# Mutations in a nanobody directed at protein adenylyltransferase

Target, protein adenylyltransferase: MKNKEIEDIKKKILKILKKNKVVRAGIFGSFARGEQRKNSDIDILIETSRPLGFEFVGIQFELEDKLGKKVDLLTYKSIHPLLRERILNEEIRII

Starting nanobody (numbered sequentially, as is the target): AVQLQASGGGFVQPGGSLRLSCAASGFTVIDYEMGWFRQAPGKEREFVSSISAGDGTTNYADSVKGRFTISRDNSKNTVYLQMNSLRAEDTATYYCARENYEVISALNPYWGQGTQVTVSS

A model of the two together, with the target as the first chain:
């Protein structure tokens, strides 16, 4: 059964992601596995059409404001090689 | 040690201007991406502007485009934010930042102390 909280997260942030030219995005970590607690950070992967620098930090803050939770924002390229297969296998795609 | 000292904040009427300064020590500003963020009460910090290492490519949040200009003076090792046509919604604590890409995530910049900007009639 799909996590209803996951669908709510997707709905809340999709416009933010599209506004910021995010071309791929997914949820991973405890929220993707259904193991989240009340204080769990939301782990989000994104890919943008070009490198962002400080704009990347800005996207994280914007997502945190919208969700009212801490967001750990990561790019697909920055996933640690030893964790890549596991993270991508658990990923729930948003875009 | 890396230090960033932001200054130049104050009280200004709507439509006014301020120039913020970020004096850096412990590194050379041209070698790093430098940026400005701001934080209004009850909100997370938001991106305002950045200037890239080397060639100095600038970026701006949509809310400040055409009103704010980021620049740097390499001889003074200082980054500036010229803020024109200020509005009440620009009221915030402004923070300068230096990139810290030594971690996997770009989420741990070096932060300066904030300088308060208050736009009120």
């Amino acid at each position: 059964m799909k996590n209803k909280e996951i669908e709510d997260i997707k709905k809340k942030i999709l416009k933010i992601l599209k506004k910021n030219k995010v071309v791929r995005a997914g949820i991973f970590g405890s929220f993707a596995r259904g193991e989240q607690r009340k204080n769990s950070d939301i782990d989000i992967l994104i890919e943008t059409s070009r490198p962002l620098g400080f704009e990347f930090v800005g996207i994280q803050f914007e997502l945190e404001d919208k969700l009212g939770k801490k967001v750990d924002l990561l790019t697909y390229k920055s996933i640690h090689p030893l964790l890549r297969e596991r993270i991508l296998n658990e990923e729930i795609r948003i875009i | 040690a890396v230090q960033l000292q932001a200054s130049g904040g104050g009280f200004v009427q709507p439509g006014g201007s301020l120039r913020l300064s970020c004096a850096a020590s412990g590194f050379t500003v041209i070698d790093y991406e430098m940026g400005w963020f701001r934080q209004a009460p009850g909100k997370e910090r938001e991106f305002v502007s950045s200037i890239s290492a080397g060639d100095g490519t600038t970026n701006y949040a949509d809310s400040v485009k055409g009103r704010f200009t980021i620049s740097r003076d390499n001889s003074k090792n200082t980054v500036y934010l010229q803020m024109n046509s200020l509005r009440a919604e620009d009221t915030a604590t402004y923070y300068c930042a230096r990139e810290n890409y030594e971690v996997i995530s770009a989420l741990n910049p070096y932060w300066g102390q904030g300088t308060q900007v208050t736009v009120s009639s």

Every structure and effect on binding described here was computed rather than measured.

## Gly35Val

The first candidate put valine in place of the nanobody's CDR1 Gly35, which grazed target Phe54. The variant was predicted to bind far less tightly than the parent sequence, meaning the best design up to that point. No reliable binding pose emerged, perhaps because a side chain here took space that Phe54 needed.

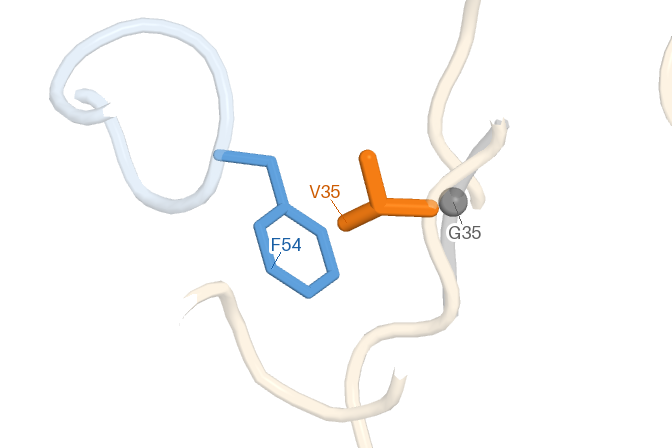
Gly35Val laid onto the parent's pose beside target Phe54, with the old residue gray, the new orange and the target blue. These views use one predicted model apiece and draw its polar contacts as dashes; only those that persist from model to model count as bonds in the text.

## Ala97Val

Ala97, at the base of CDR3, rested against target Phe54. Its mutation to valine was a heavy loser for predicted binding. The nanobody could not be placed with confidence, suggesting little room for a branched side chain beside the aromatic ring.

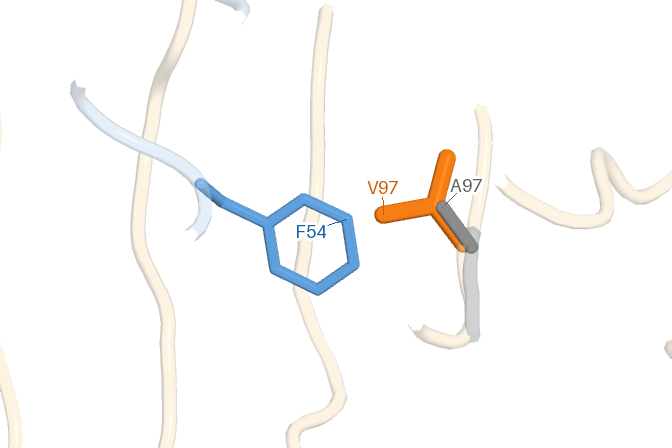
Ala97Val beside target Phe54.

## Ala97Leu

The same alanine, with its contact to target Phe54, next became leucine. Compared with the parent sequence, this was predicted to reduce affinity sharply. The pose was uncertain, and moving the branch farther from the backbone apparently did not relieve the crowding.

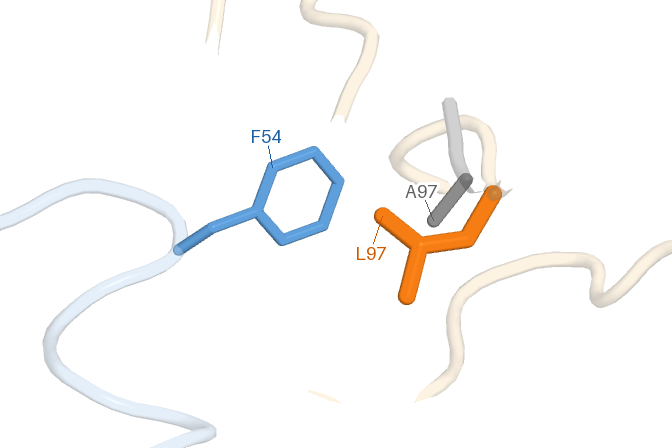
Ala97Leu beside target Phe54.

## Gly35Tyr/Ile104Thr/Leu107Thr

Tyrosine replaced Gly35, near target Phe54, while threonines replaced Ile104, which touched target Ser78, and Leu107, which had no steady partner. This form gripped the target far less tightly in the prediction and had no dependable pose. Bulk at position 35 was a plausible cause, although the threonines could not be cleared.

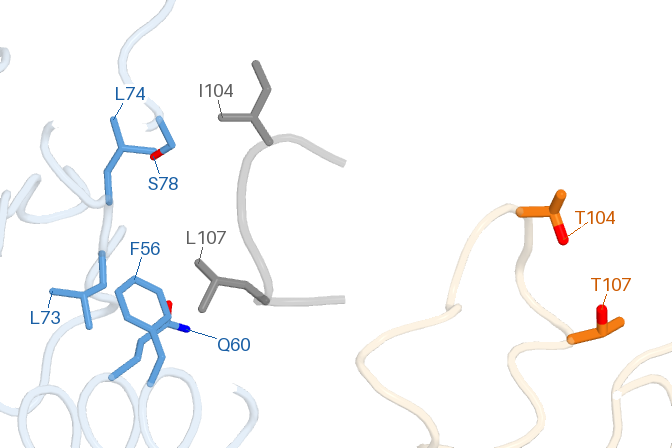
Ile104Thr and Leu107Thr laid onto the parent's pose, with target Phe56, Gln60 and Ser78.

## Glu33Val/Ile104Gln/Pro109Tyr

Glu33 lay against target Gly53 and Phe54 and hydrogen-bonded to the Phe54 backbone. Ile104 met target Ser78, and Pro109 met target Phe54 and Val57. With valine, glutamine and tyrosine in their respective places, predicted binding was much weaker than the parent's. No trustworthy complex resulted. Valine's side chain cannot form the hydrogen bond, but any of the three mutations could have contributed.

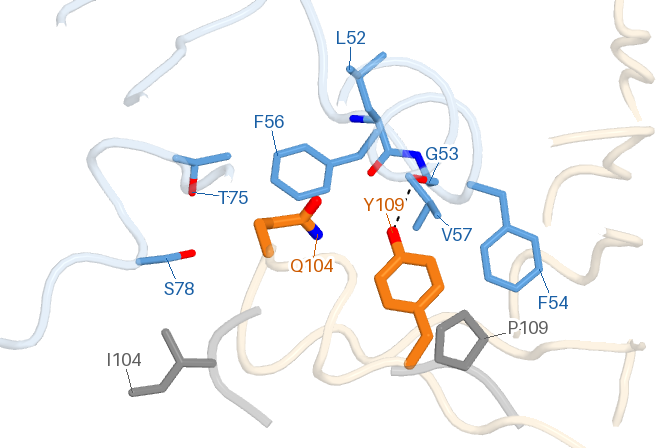
Pro109Tyr and Ile104Gln with target Phe54, Phe56, Val57 and Ser78.

## Ala106Val

Ala106 in CDR3, which only brushed target Phe56, became valine. Predicted recognition of the target was essentially intact. Valine lightly touched target Gln60 and Leu73, and binder Glu44 gained contact with target Glu64. These contacts apparently added little, and the parent sequence was kept.

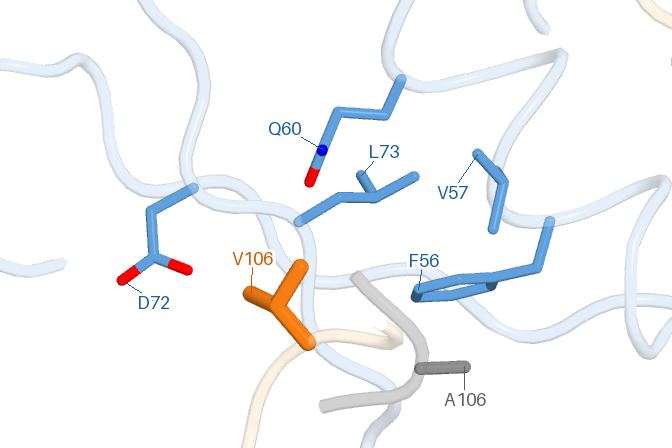
Ala106Val with target Phe56, Gln60 and Leu73.

## Ser50Met/Arg98Leu/Glu99Asp

Methionine replaced binder Ser50, which sat against target Phe54, while leucine and aspartate replaced Arg98 and Glu99, which skimmed the same residue. The modelled complex was far weaker than the parent's, and its geometry was unresolved. Methionine may have crowded Phe54, or the other mutations may have disturbed the base of CDR3.

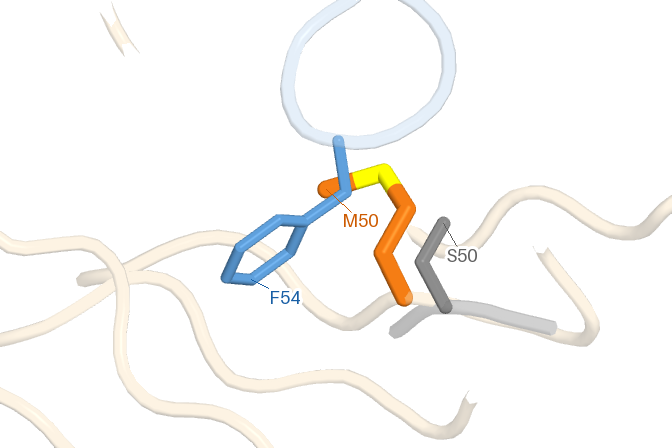
Ser50Met beside target Phe54.

## Pro109Thr

Pro109 in CDR3 packed against target Phe54 and Val57. Its mutation to threonine was a winner for predicted binding by a wide margin, and this candidate became the parent sequence.

Thr109 kept only the Phe54 contact, but the rest of the loop engaged more fully. Glu99 settled against target Phe54, Ile104 met target Phe56, and the Ala106 backbone hydrogen-bonded to target Gln60. Proline's ring restricts the backbone, so removing it probably let CDR3 adopt a better-fitting shape.

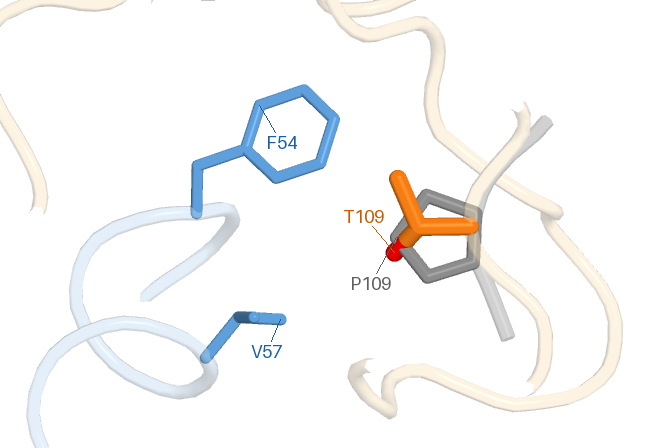
Pro109Thr with target Phe54 and Val57.

## Glu33Tyr/Met34Tyr/Asn59Trp

Tyrosines replaced Glu33, the hydrogen-bond partner of target Phe54, and Met34, which hardly reached that residue. Tryptophan replaced Asn59, which touched target Glu55. Relative to the new parent, these mutations were predicted to cut affinity severely. No credible pose remained, possibly reflecting both the missing carboxylate and the bulk of three aromatic side chains.

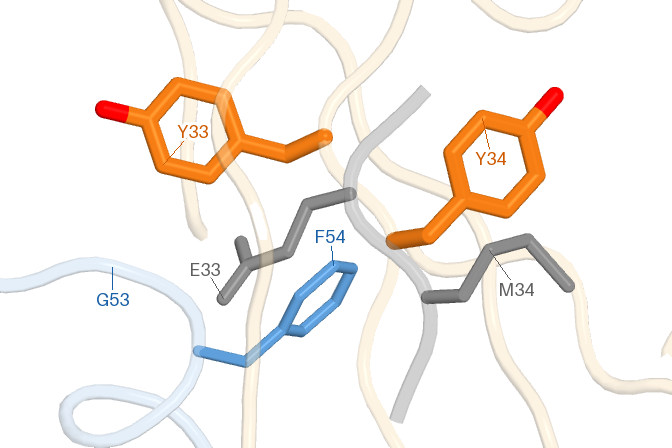
Glu33Tyr and Met34Tyr with target Gly53 and Phe54.

## Arg98Ser/Ile104Leu/Ala106Val

Arg98 grazed target Phe54, Ile104 leaned on target Phe56, and Ala106 engaged target Gln60 and Phe61. The form carrying serine, leucine and valine at these positions was expected to hold the target far more loosely. Without a reliable pose, contacts could not explain the loss. Ala106Val had been neutral alone, but that was before Pro109Thr altered the loop's contacts.

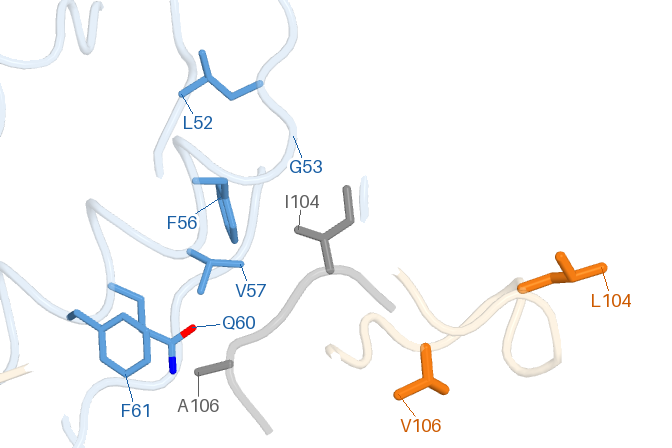
Ile104Leu and Ala106Val laid onto the parent's pose, with target Phe56, Gln60 and Phe61.

## Asn59Tyr/Ile104Pro/Leu107Glu

Asn59 touched target Glu55, Ile104 touched target Phe56, and Leu107 still lacked a steady partner. With tyrosine, proline and glutamate substituted, predicted binding was tighter than the parent's, and all three mutations were carried forward.

Tyr59 spanned target Arg50 and Glu55, Pro104 covered target Gly53 and Phe56, and Glu107 just reached target Gln60 and Lys70. Broader packing and a negative charge near the lysine may both have helped, but their shares could not be separated.

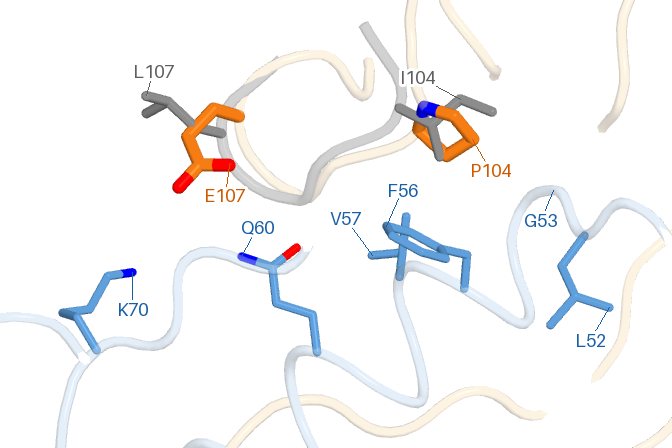
Ile104Pro and Leu107Glu with target Gly53, Phe56, Gln60 and Lys70.

## Gly35Glu

Gly35, still in marginal contact with target Phe54, became glutamate. Predicted recognition was far poorer, with no settled pose. Since a charged side chain fared as badly as hydrophobic valine had, lack of space was the simplest shared explanation.

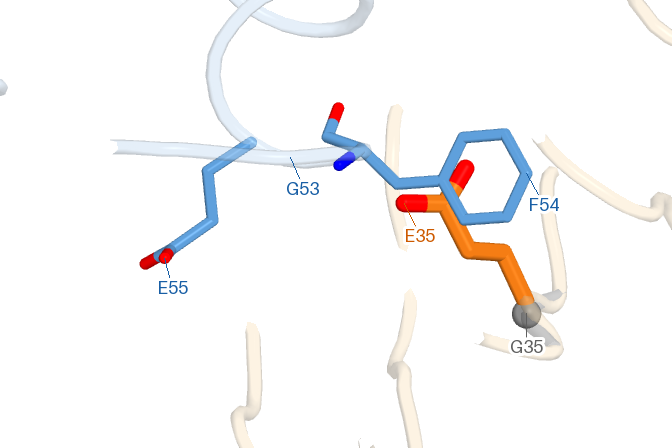
Gly35Glu laid onto the parent's pose, with target Gly53, Phe54 and Glu55.

## Ser105Val

Valine replaced Ser105 in CDR3, which lightly touched target Val57 and Gln60. The complex was computed to be much less tight than the parent's. Valine added faint contacts with target Phe56 and Leu73, which did not explain the loss. The loop may have preferred a small polar residue without branching next to the backbone.

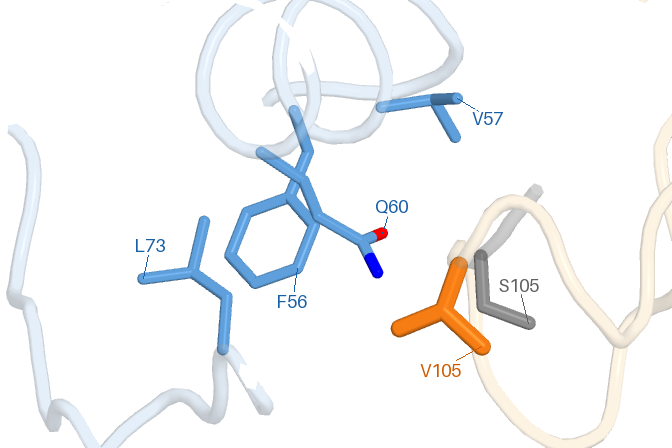
Ser105Val with target Phe56, Val57, Gln60 and Leu73.

## Ala97Gln/Arg98Met/Pro104Ile

Ala97 packed against target Phe54, Arg98 brushed it, and Pro104 lay on target Gly53 and Phe56. Mutating them to glutamine, methionine and isoleucine made a heavy loser for predicted binding. No convincing pose was found. This agreed with the earlier enlargements of Ala97, without isolating that position as the cause.

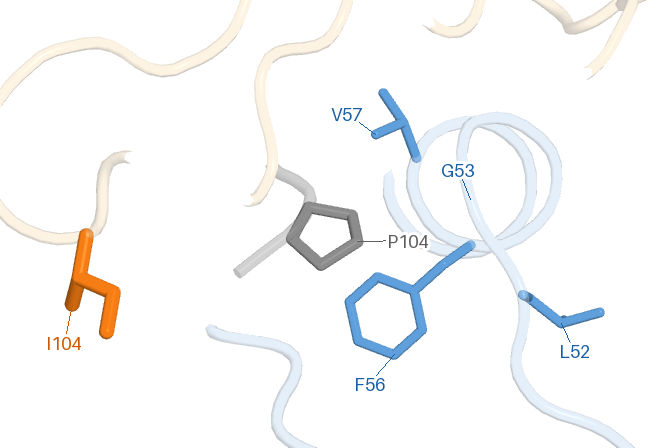
Pro104Ile laid onto the parent's pose, with target Gly53 and Phe56.

## Tyr59Arg/Pro104Ile/Ser105Asn

Tyr59 contacted target Arg50 and Glu55, Pro104 contacted target Gly53 and Phe56, and Ser105 skimmed target Val57 and Gln60. Arginine, isoleucine and asparagine at these positions were together predicted to enhance affinity, and this candidate became the parent sequence.

Arg59 kept both partners despite sharing a positive charge with target Arg50, Ile104 kept Phe56, and Asn105 remained peripheral. Binder Glu107 gained a hydrogen bond to target Gln60, though it also approached the like-charged target Glu64. The benefit may therefore have been indirect, and no single mutation could be credited.

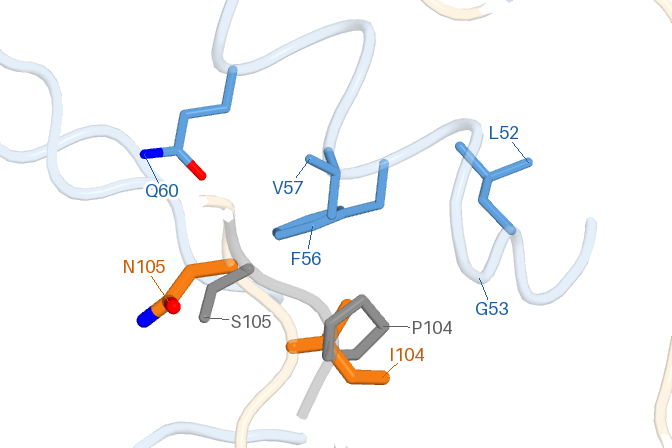
Pro104Ile and Ser105Asn with target Phe56, Val57 and Gln60.

## Arg98Gly/Ile104Val/Asn105Arg

Arg98 bordered target Phe54, Ile104 rested on target Phe56, and Asn105 grazed target Val57 and Gln60. The form with glycine, valine and arginine had a far weaker predicted grip. Val104 shifted to target Gly53 and Phe54, and Arg105 formed a salt bridge with target Asp72. However, Ala106 and Glu107 both lost their hydrogen bonds to target Gln60, suggesting a loop displacement that cost more than the salt bridge returned.

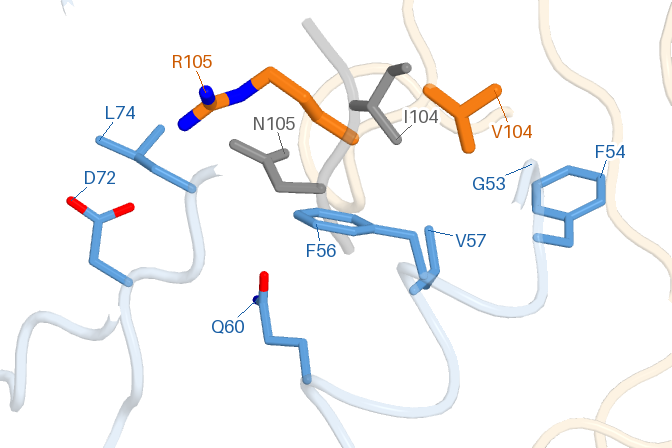
Ile104Val and Asn105Arg with target Gly53, Phe54, Gln60 and Asp72.

## Met34Val/Ala106Ile/Glu107Arg

Met34 brushed target Phe54, Ala106 engaged target Gln60 and Phe61, and Glu107 joined a hydrogen bond to Gln60 with a salt bridge to target Lys70. After mutation to valine, isoleucine and arginine, modelled recognition was much poorer. Val34 and Ile106 kept the old contacts, but Arg107 lost both polar links and faced Lys70 with a like charge, a likely penalty. Binder Glu44 also lost its backbone hydrogen bond to target Asp65.

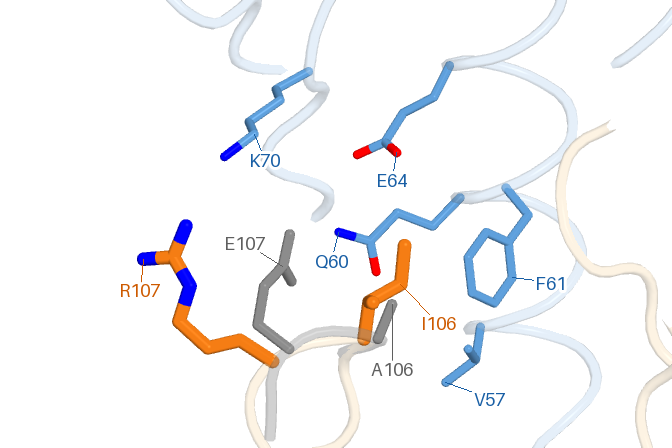
Ala106Ile and Glu107Arg with target Gln60, Phe61 and Lys70.

## Glu33Asp/Ser50Ala/Asn105Met

Glu33 hydrogen-bonded to the backbone of target Phe54, binder Ser50 packed against that residue, and Asn105 lay near target Val57 and Gln60. With aspartate, alanine and methionine, the complex was predicted to be far weaker. Asp33 and Ala50 still touched Phe54, but the hydrogen bond vanished, perhaps because aspartate was too short. Met105 made only slight contacts, and both CDR3 hydrogen bonds to Gln60 disappeared, offering another possible cause.

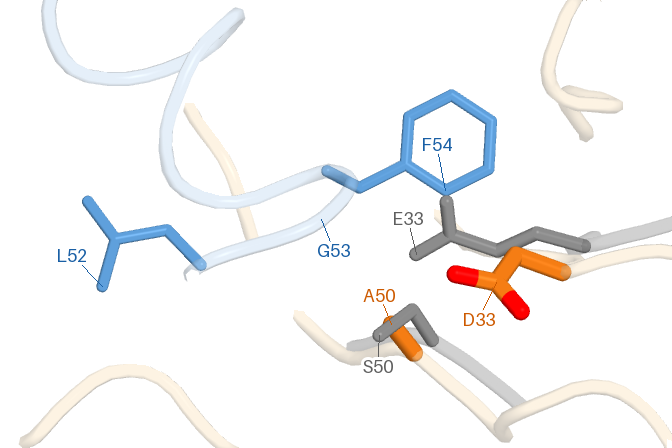
Glu33Asp and Ser50Ala with target Leu52, Gly53 and Phe54.

## Arg59Gln/Ala97Thr/Glu107Asp

Arg59 touched target Arg50 and Glu55, Ala97 touched target Phe54, and Glu107 linked target Gln60 and Lys70. The glutamine, threonine and aspartate candidate was a loser for predicted binding, though not a drastic one.

Gln59 hydrogen-bonded to Arg50, and Thr97 stayed against Phe54, so modest extra bulk could be housed in this background. Asp107 kept the Lys70 salt bridge without the Gln60 bond, and binder Glu44 lost its bond to target Asp65. Those losses plausibly outweighed the gain.

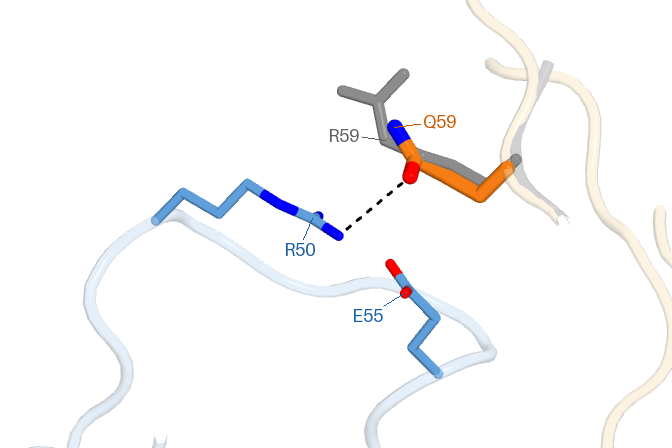
Arg59Gln with target Arg50 and Glu55.

## The resulting design and the target's preferences

The highest-ranked design differed from the start by Asn59Arg/Ser105Asn/Leu107Glu/Pro109Thr. It had a confidently modelled interface and far better predicted binding.

Its sequence: AVQLQASGGGFVQPGGSLRLSCAASGFTVIDYEMGWFRQAPGKEREFVSSISAGDGTTRYADSVKGRFTISRDNSKNTVYLQMNSLRAEDTATYYCARENYEVINAENTYWGQGTQVTVSS

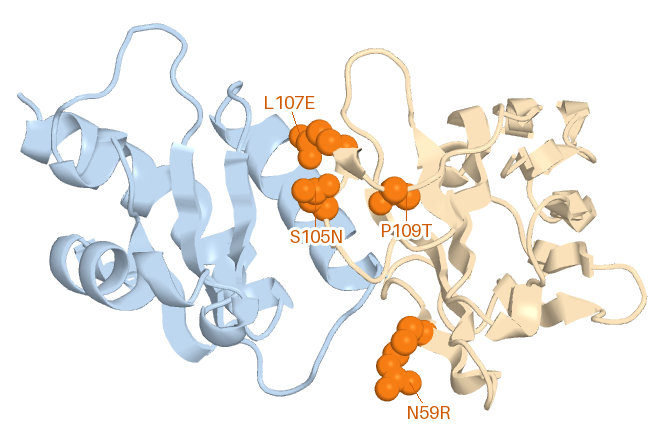
The final complex, with the target pale blue, the binder pale orange and side chains that differ from the start as orange spheres.

The predictions favored a close fit around target Phe54, with aromatic binder residues Phe37 and Phe47 alongside small Gly35, Ser50 and Ala97, and Glu33 reaching the target backbone. Framework Phe37, Glu44, Arg45 and Trp111 covered target Phe61, although none was tested by mutation.

In CDR3, they favored threonine over proline at 109, the only gain traced to a single mutation. The preferred loop also placed a hydrophobic residue at 104 against target Phe56, a small polar one at 105, the backbone of 106 against target Gln60, and glutamate at 107, long enough to reach both Gln60 and target Lys70. In CDR2, tyrosine and arginine at 59 each appeared in improved candidates.

The predictions argued against adding a side chain at 35, enlarging Ala97 or placing valine at 105. Less directly, they disfavored replacing Glu33, shortening Glu107 or reversing its charge, and any combination that gave up the hydrogen bonds to target Gln60.